User: The target is the cell fate regulator YlbF from Eubacteriales: MSSDVFEKARALGRSIVESEEFKEVQKCENAMIGNPDAQALLKKFHELQQAQKEKQKKGQSLTKEEARDFEQVQLKIVENKTIKAFSDAQEKFQNMMNEVMKIIKESGMKAVKE

The starting nanobody, numbered sequentially along its chain, is: QVQLVESGGALVQPGGSLRLSCAASGFTLSDYDVRWYRQAPGKEREWVAGITSRGGSTSYEDSVEGRFTISRDDARNTVYLQMNSLKPEDTAVYYCAALRRLGEGYRLAYWGQGTQVTVSS

All structures and binding outcomes here are computed predictions, not measurements.

After changing Arg100 to Tyr in CDR3, how well does this nanobody bind?

Expert: It is predicted to bind about as well as before. The arginine only grazes the target's His46, whereas the tyrosine rests against it, but the closer contact brings no evident benefit. The starting design remains the incumbent.

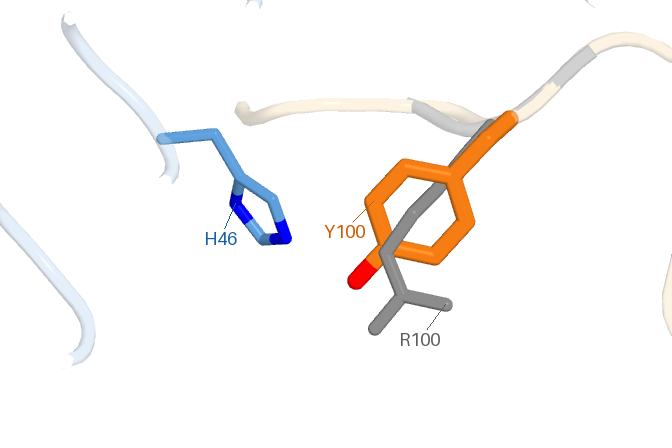
Arg100 to Tyr beside His46, with the old side chain gray, the new one orange and target residues blue. The close-ups each come from a single predicted structure, whose polar contacts are dashed; the text counts only contacts that most of the models share.

User: What would you expect from Leu108 to Phe in CDR3?

Expert: Expect weaker binding. The leucine lies against the target's Leu42, Lys43 and His46, and the mutant cannot be placed reliably. A rigid ring may be too bulky here, so leucine stays.

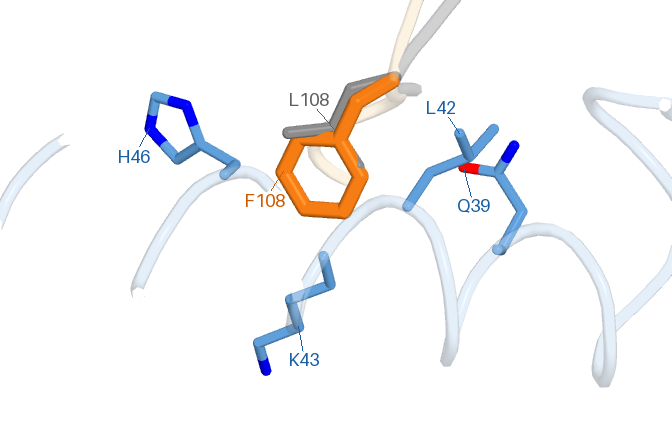
Leu108 to Phe, with target Gln39, Leu42, Lys43 and His46.

User: Would Arg107 to Tyr, next door, tighten or loosen the grip?

Expert: Loosen it, by prediction. The arginine forms a salt bridge with target Glu29, leans on Met32 and Ile33, and hydrogen bonds to Gln39 through its backbone. The mutant has no dependable pose to explain the loss, and it is dropped.

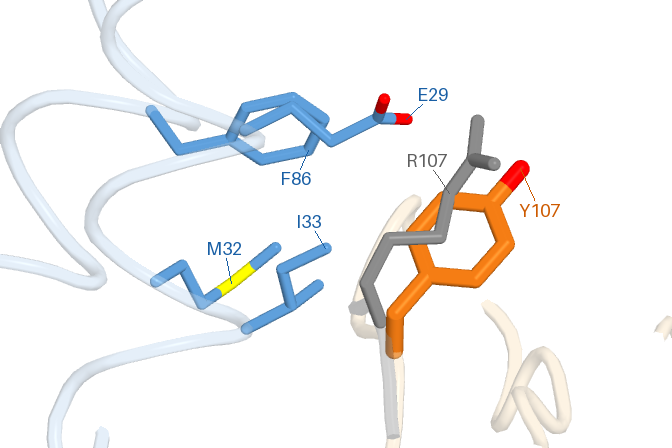
Arg107 to Tyr, with target Glu29, Met32, Ile33 and Phe86.

User: Explain how Leu102 to Ser in CDR3 changes binding.

Expert: It boosts predicted binding, and this mutant becomes the incumbent. Leucine touches target Leu42 and His46, while serine keeps only His46. The binder's framework Tyr37 now meets target Asn30 and Gly34 and hydrogen bonds to the Asn30 backbone, although binder Tyr106 and Arg107 lose some packing. The smaller side chain may let the nanobody settle differently.

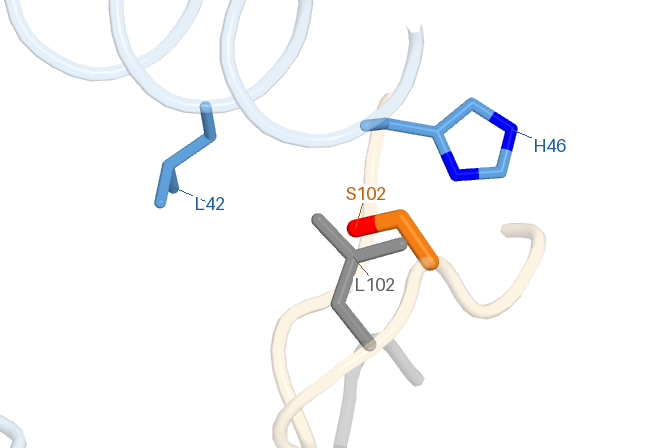
Leu102 to Ser, with target Leu42 and His46.

User: Does the Arg107 to Leu mutant bind less or more avidly than the incumbent?

Expert: About equally avidly, as modelled. Leucine trades the salt bridge to target Glu29 for packing against Glu29 and Ile33, and keeps the backbone bond to Gln39. The binder's Arg101 now pairs with Glu29, which may compensate. The incumbent stands.

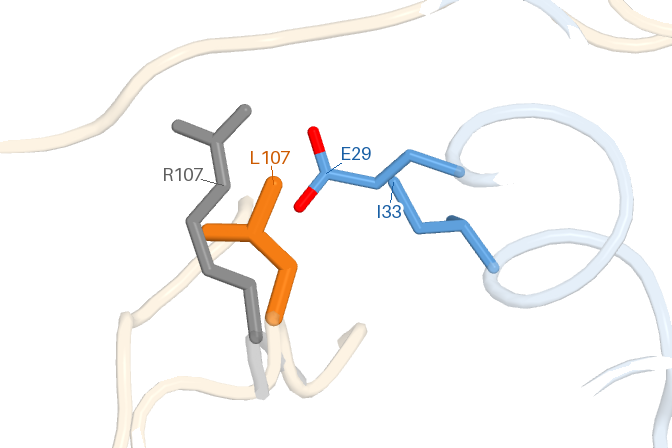
Arg107 to Leu, with target Glu29 and Ile33.

User: How does Gly105 to Phe in CDR3 alter recognition?

Expert: Predicted recognition worsens sharply, so glycine stays. It only brushes target Phe86 and Gln90, and the mutant finds no convincing pose. Perhaps there is no room for a ring, or the loop needs a backbone shape that glycine allows.

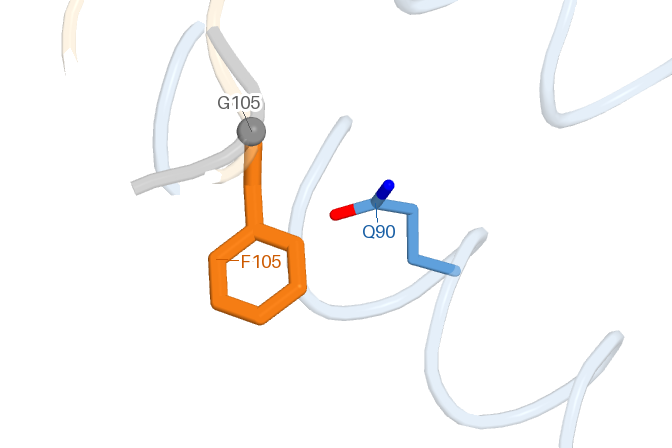
Gly105 to Phe, with target Gln90.

User: After Gly103 to Pro in the same loop, how well does it bind?

Expert: Better than before, by prediction. Glycine hardly reaches target His46 and Gln49, whereas proline sits against His46 as binder Ser102 eases away. Binder Arg107 regains packing on target Glu29 and Ile33, and binder Ala109 adds a backbone hydrogen bond to target Lys43. Proline may both supply surface and stiffen the loop. It joins Ser102 in the incumbent.

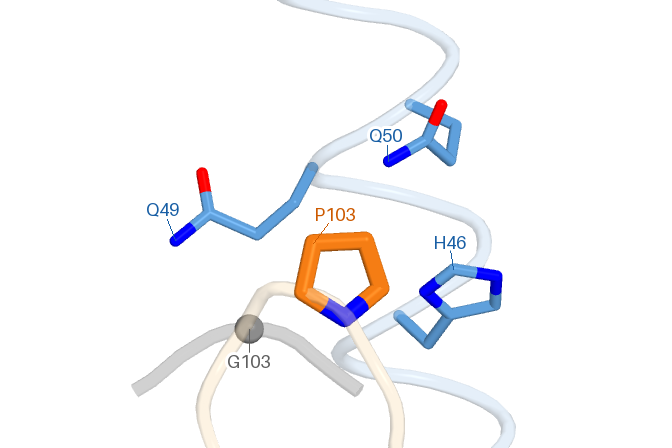
Gly103 to Pro, with target His46, Gln49 and Gln50.

User: What would you expect from reverting Ser102 to Leu?

Expert: Expect roughly unchanged binding. Leucine presses on target His46, which serine now only skims, and CDR3 gains contacts with target Met32, Ile33 and Ile77. However, binder Arg35 and Tyr37 lose their hydrogen bonds to target Asn30. These effects may cancel, and the incumbent keeps serine.

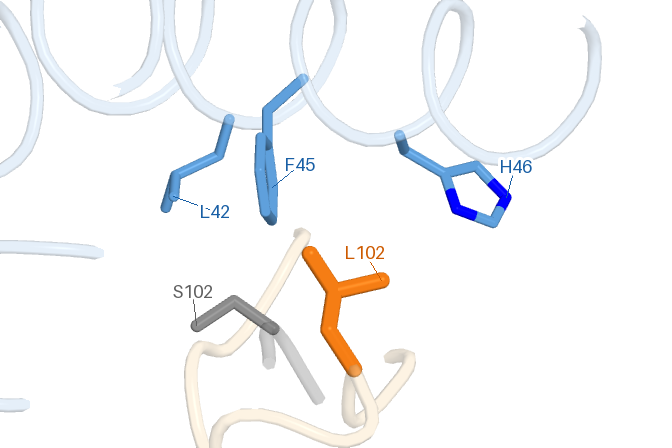
Ser102 to Leu, the old binder overlaid on the new pose, with target Leu42, Phe45 and His46.

User: Would Ser102 to Leu together with Arg107 to Leu tighten or loosen the grip?

Expert: Tighten it, in the prediction, and both enter the incumbent. Leu102 rests on target His46. Leu107 keeps arginine's packing on target Glu29 and Ile33, while binder Arg101 takes over the salt bridge and binder Tyr106 gains contact with target Phe45. Neither change helps in its single mutant, so the value of Leu107 seems to depend on the surrounding loop, here Leu102 and Pro103.

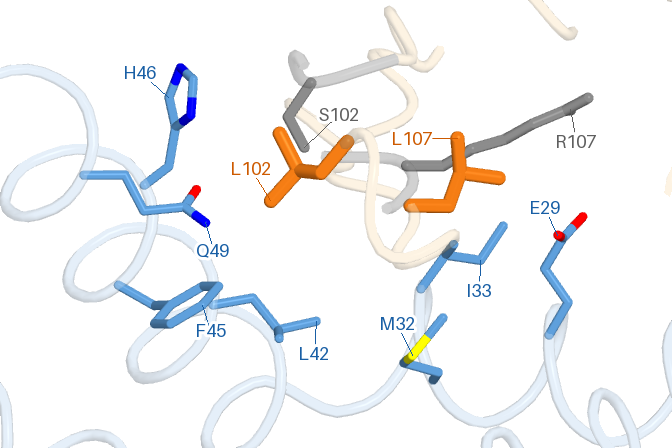
Ser102 to Leu and Arg107 to Leu, with target residues including Glu29, Ile33, Phe45 and His46.

User: Explain how Arg100 to Lys changes binding.

Expert: It leaves predicted binding as is. Lysine keeps the positive charge and lies more fully against target His46, but as with tyrosine, that contact seems to matter little. Arginine is retained.

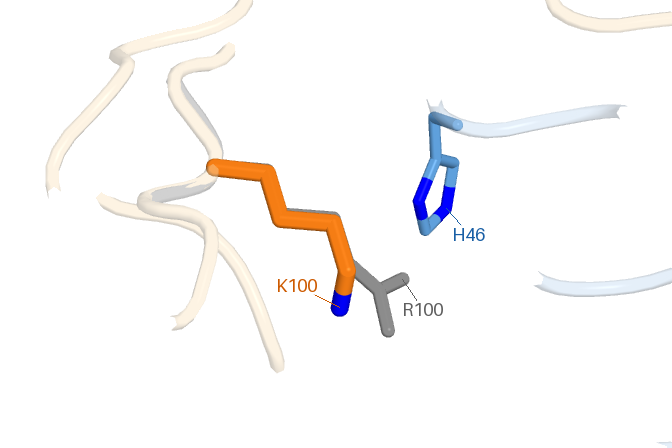
Arg100 to Lys, with target His46.

User: Does the Tyr106 to Gly mutant bind less or more avidly?

Expert: Far less avidly, as computed. This CDR3 tyrosine covers a hydrophobic patch of target Leu42, Phe45, Ile83 and Phe86, which glycine scarcely touches. Binder Arg101 also loses its salt bridge, and Ala109 its bond to target Lys43. Uncovering the patch is probably the main cost, and tyrosine stays.

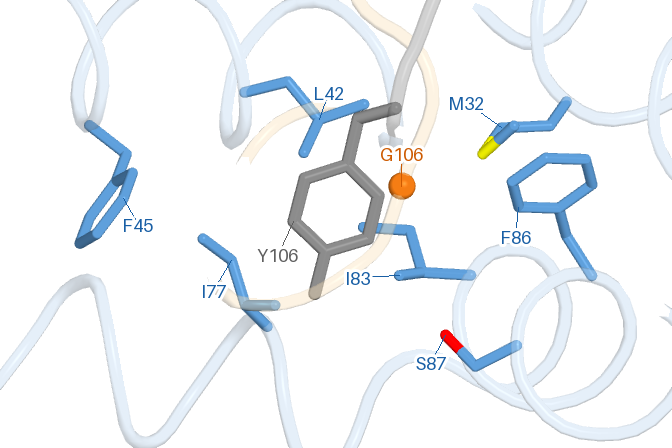
Tyr106 to Gly, with target residues including Leu42, Phe45, Ile83 and Phe86.

User: How does Leu102 to Thr with Leu108 to Met alter recognition?

Expert: Modelled recognition worsens greatly, so neither is kept. Threonine still meets target His46, and methionine still meets Leu42, Lys43 and His46, so the local contacts do not explain it. Elsewhere, bonds to target Asn30 return, but binder Glu104 loses its hydrogen bond to target Gln49, and some packing on target Phe45 and Ile33 goes. Neither change can be blamed alone.

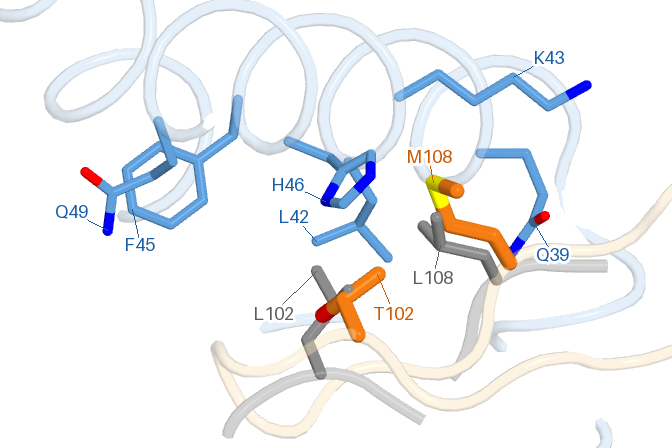
Leu102 to Thr and Leu108 to Met, with target residues including Leu42, Lys43 and His46.

User: After Arg100 to His and Leu107 to Trp, how well does it bind?

Expert: Less well, by prediction. Histidine, like arginine, only grazes target His46. Tryptophan keeps leucine's contacts, reaches target Met32 and hydrogen bonds to Glu29, but binder Arg101 loses its salt bridge and Tyr106 leaves target Phe45. The large ring may disturb the loop, though its effect is not isolated. Both changes are dropped.

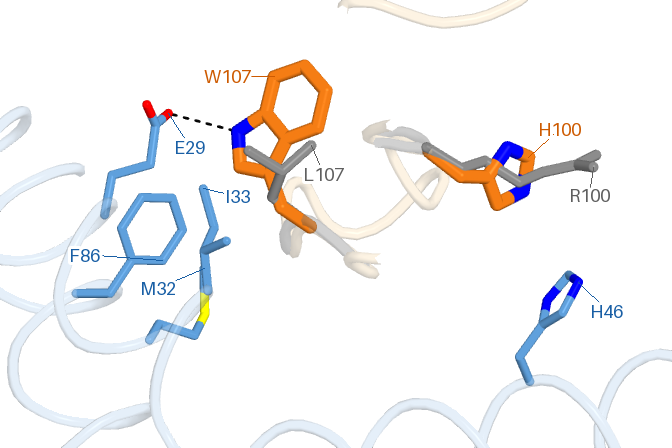
Arg100 to His and Leu107 to Trp, with target Glu29, Met32, Ile33, His46 and Phe86.

User: What would you expect from Arg35 to Asn in CDR1?

Expert: Expect much weaker binding. Arginine forms a salt bridge with target Glu29, and the mutant has no reliable placement. Asparagine is shorter and neutral, so the missing charge pair is a likely cause. Arginine stays.

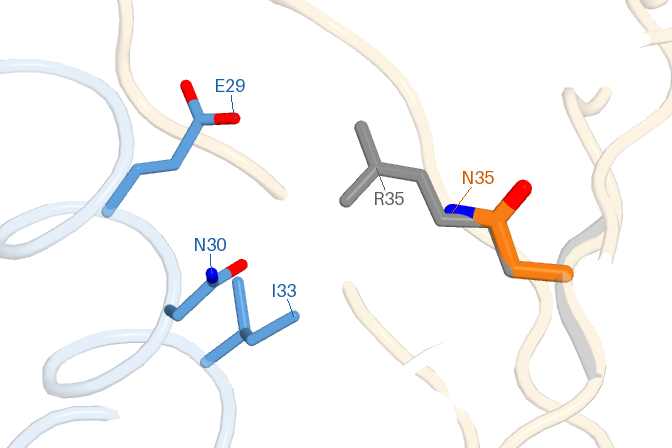
Arg35 to Asn, overlaid on the incumbent's pose, with target Glu29, Asn30 and Ile33.

User: Would Arg35 to Ser tighten or loosen the grip?

Expert: Loosen it greatly, as modelled. Serine cannot supply the salt bridge to target Glu29 either, and again no trustworthy pose emerges. Polarity alone appears insufficient, and the incumbent holds.

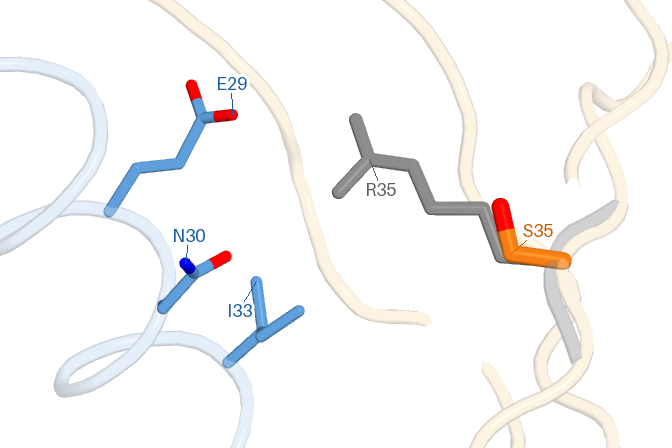
Arg35 to Ser, overlaid on the incumbent's pose, with target Glu29, Asn30 and Ile33.

User: Explain how Leu108 to Val changes binding.

Expert: It severely erodes predicted binding. Leucine's packing on target Leu42, Lys43 and His46 disappears, and valine makes only a backbone hydrogen bond to Gln39. Though also hydrophobic, valine is shorter and branches nearer the backbone, so it probably cannot fill the same space. Leucine is kept.

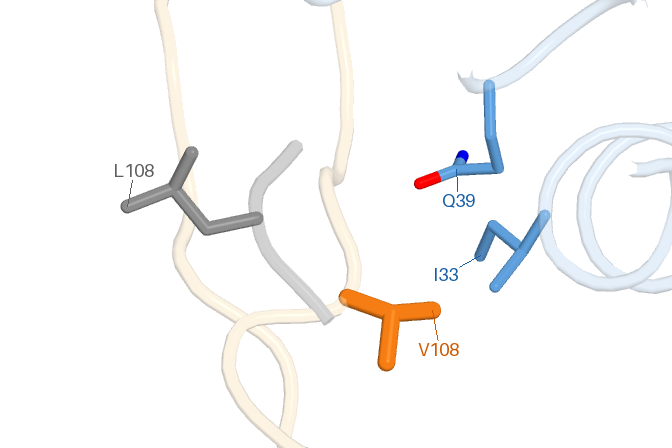
Leu108 to Val, the old binder overlaid on the new pose, with target Ile33 and Gln39.

User: Does a mutant with Arg35 to Lys and Tyr106 to Arg bind less or more avidly?

Expert: Far less avidly, by prediction, with no credible pose. Lysine keeps the charge but may not reach target Glu29 as arginine does, while Arg106 puts a charge where tyrosine covers the hydrophobic patch. Either or both could be responsible, and neither is carried forward.

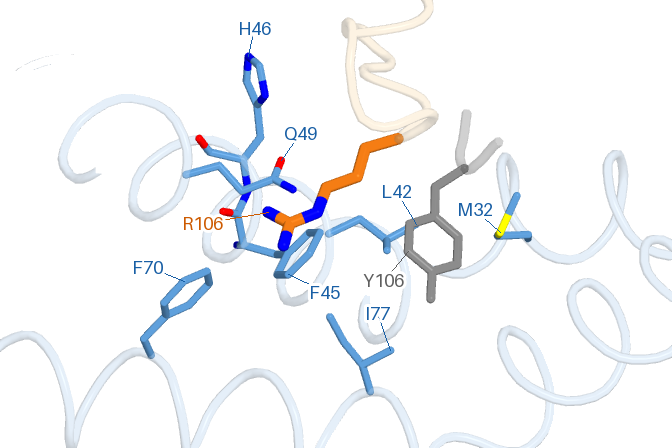
Tyr106 to Arg, overlaid on the incumbent's pose, with target residues including Leu42, Phe45 and Ile77.

User: Which design is best overall?

Expert: The incumbent, which differs from the start by Gly103 to Pro and Arg107 to Leu. It is predicted to bind far better than the start, with moderate confidence in its interface.

Its sequence is: QVQLVESGGALVQPGGSLRLSCAASGFTLSDYDVRWYRQAPGKEREWVAGITSRGGSTSYEDSVEGRFTISRDDARNTVYLQMNSLKPEDTAVYYCAALRRLPEGYLLAYWGQGTQVTVSS

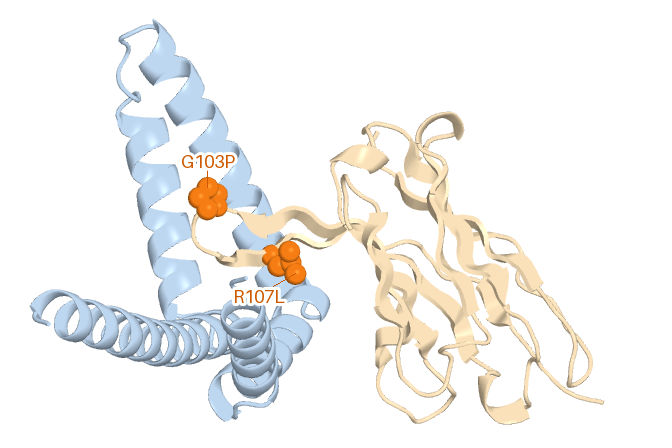
The final complex, target pale blue and binder pale orange, with side chains that differ from the start as orange spheres.

User: What does this target want from a binder?

Expert: The predictions favor hydrophobic CDR3 side chains against its helices, with positive charge near target Glu29 from binder Arg35 and Arg101. They favor the ring of Tyr106 over target Leu42, Phe45, Ile83 and Phe86, and the shape of Leu108 against target Leu42, Lys43 and His46. Binder Leu102 and Pro103 on target His46 work well in combination with Leu107 on target Ile33. Binder Leu107 and Ala109 make backbone bonds to target Gln39, and framework Trp111 holds target Ile33.

On the binder, position 100 tolerates tyrosine or lysine. The predictions disfavor short neutral residues at 35, phenylalanine at 105, removing the ring at 106, aromatic residues at 107 in the mutants tried, and phenylalanine or valine at 108.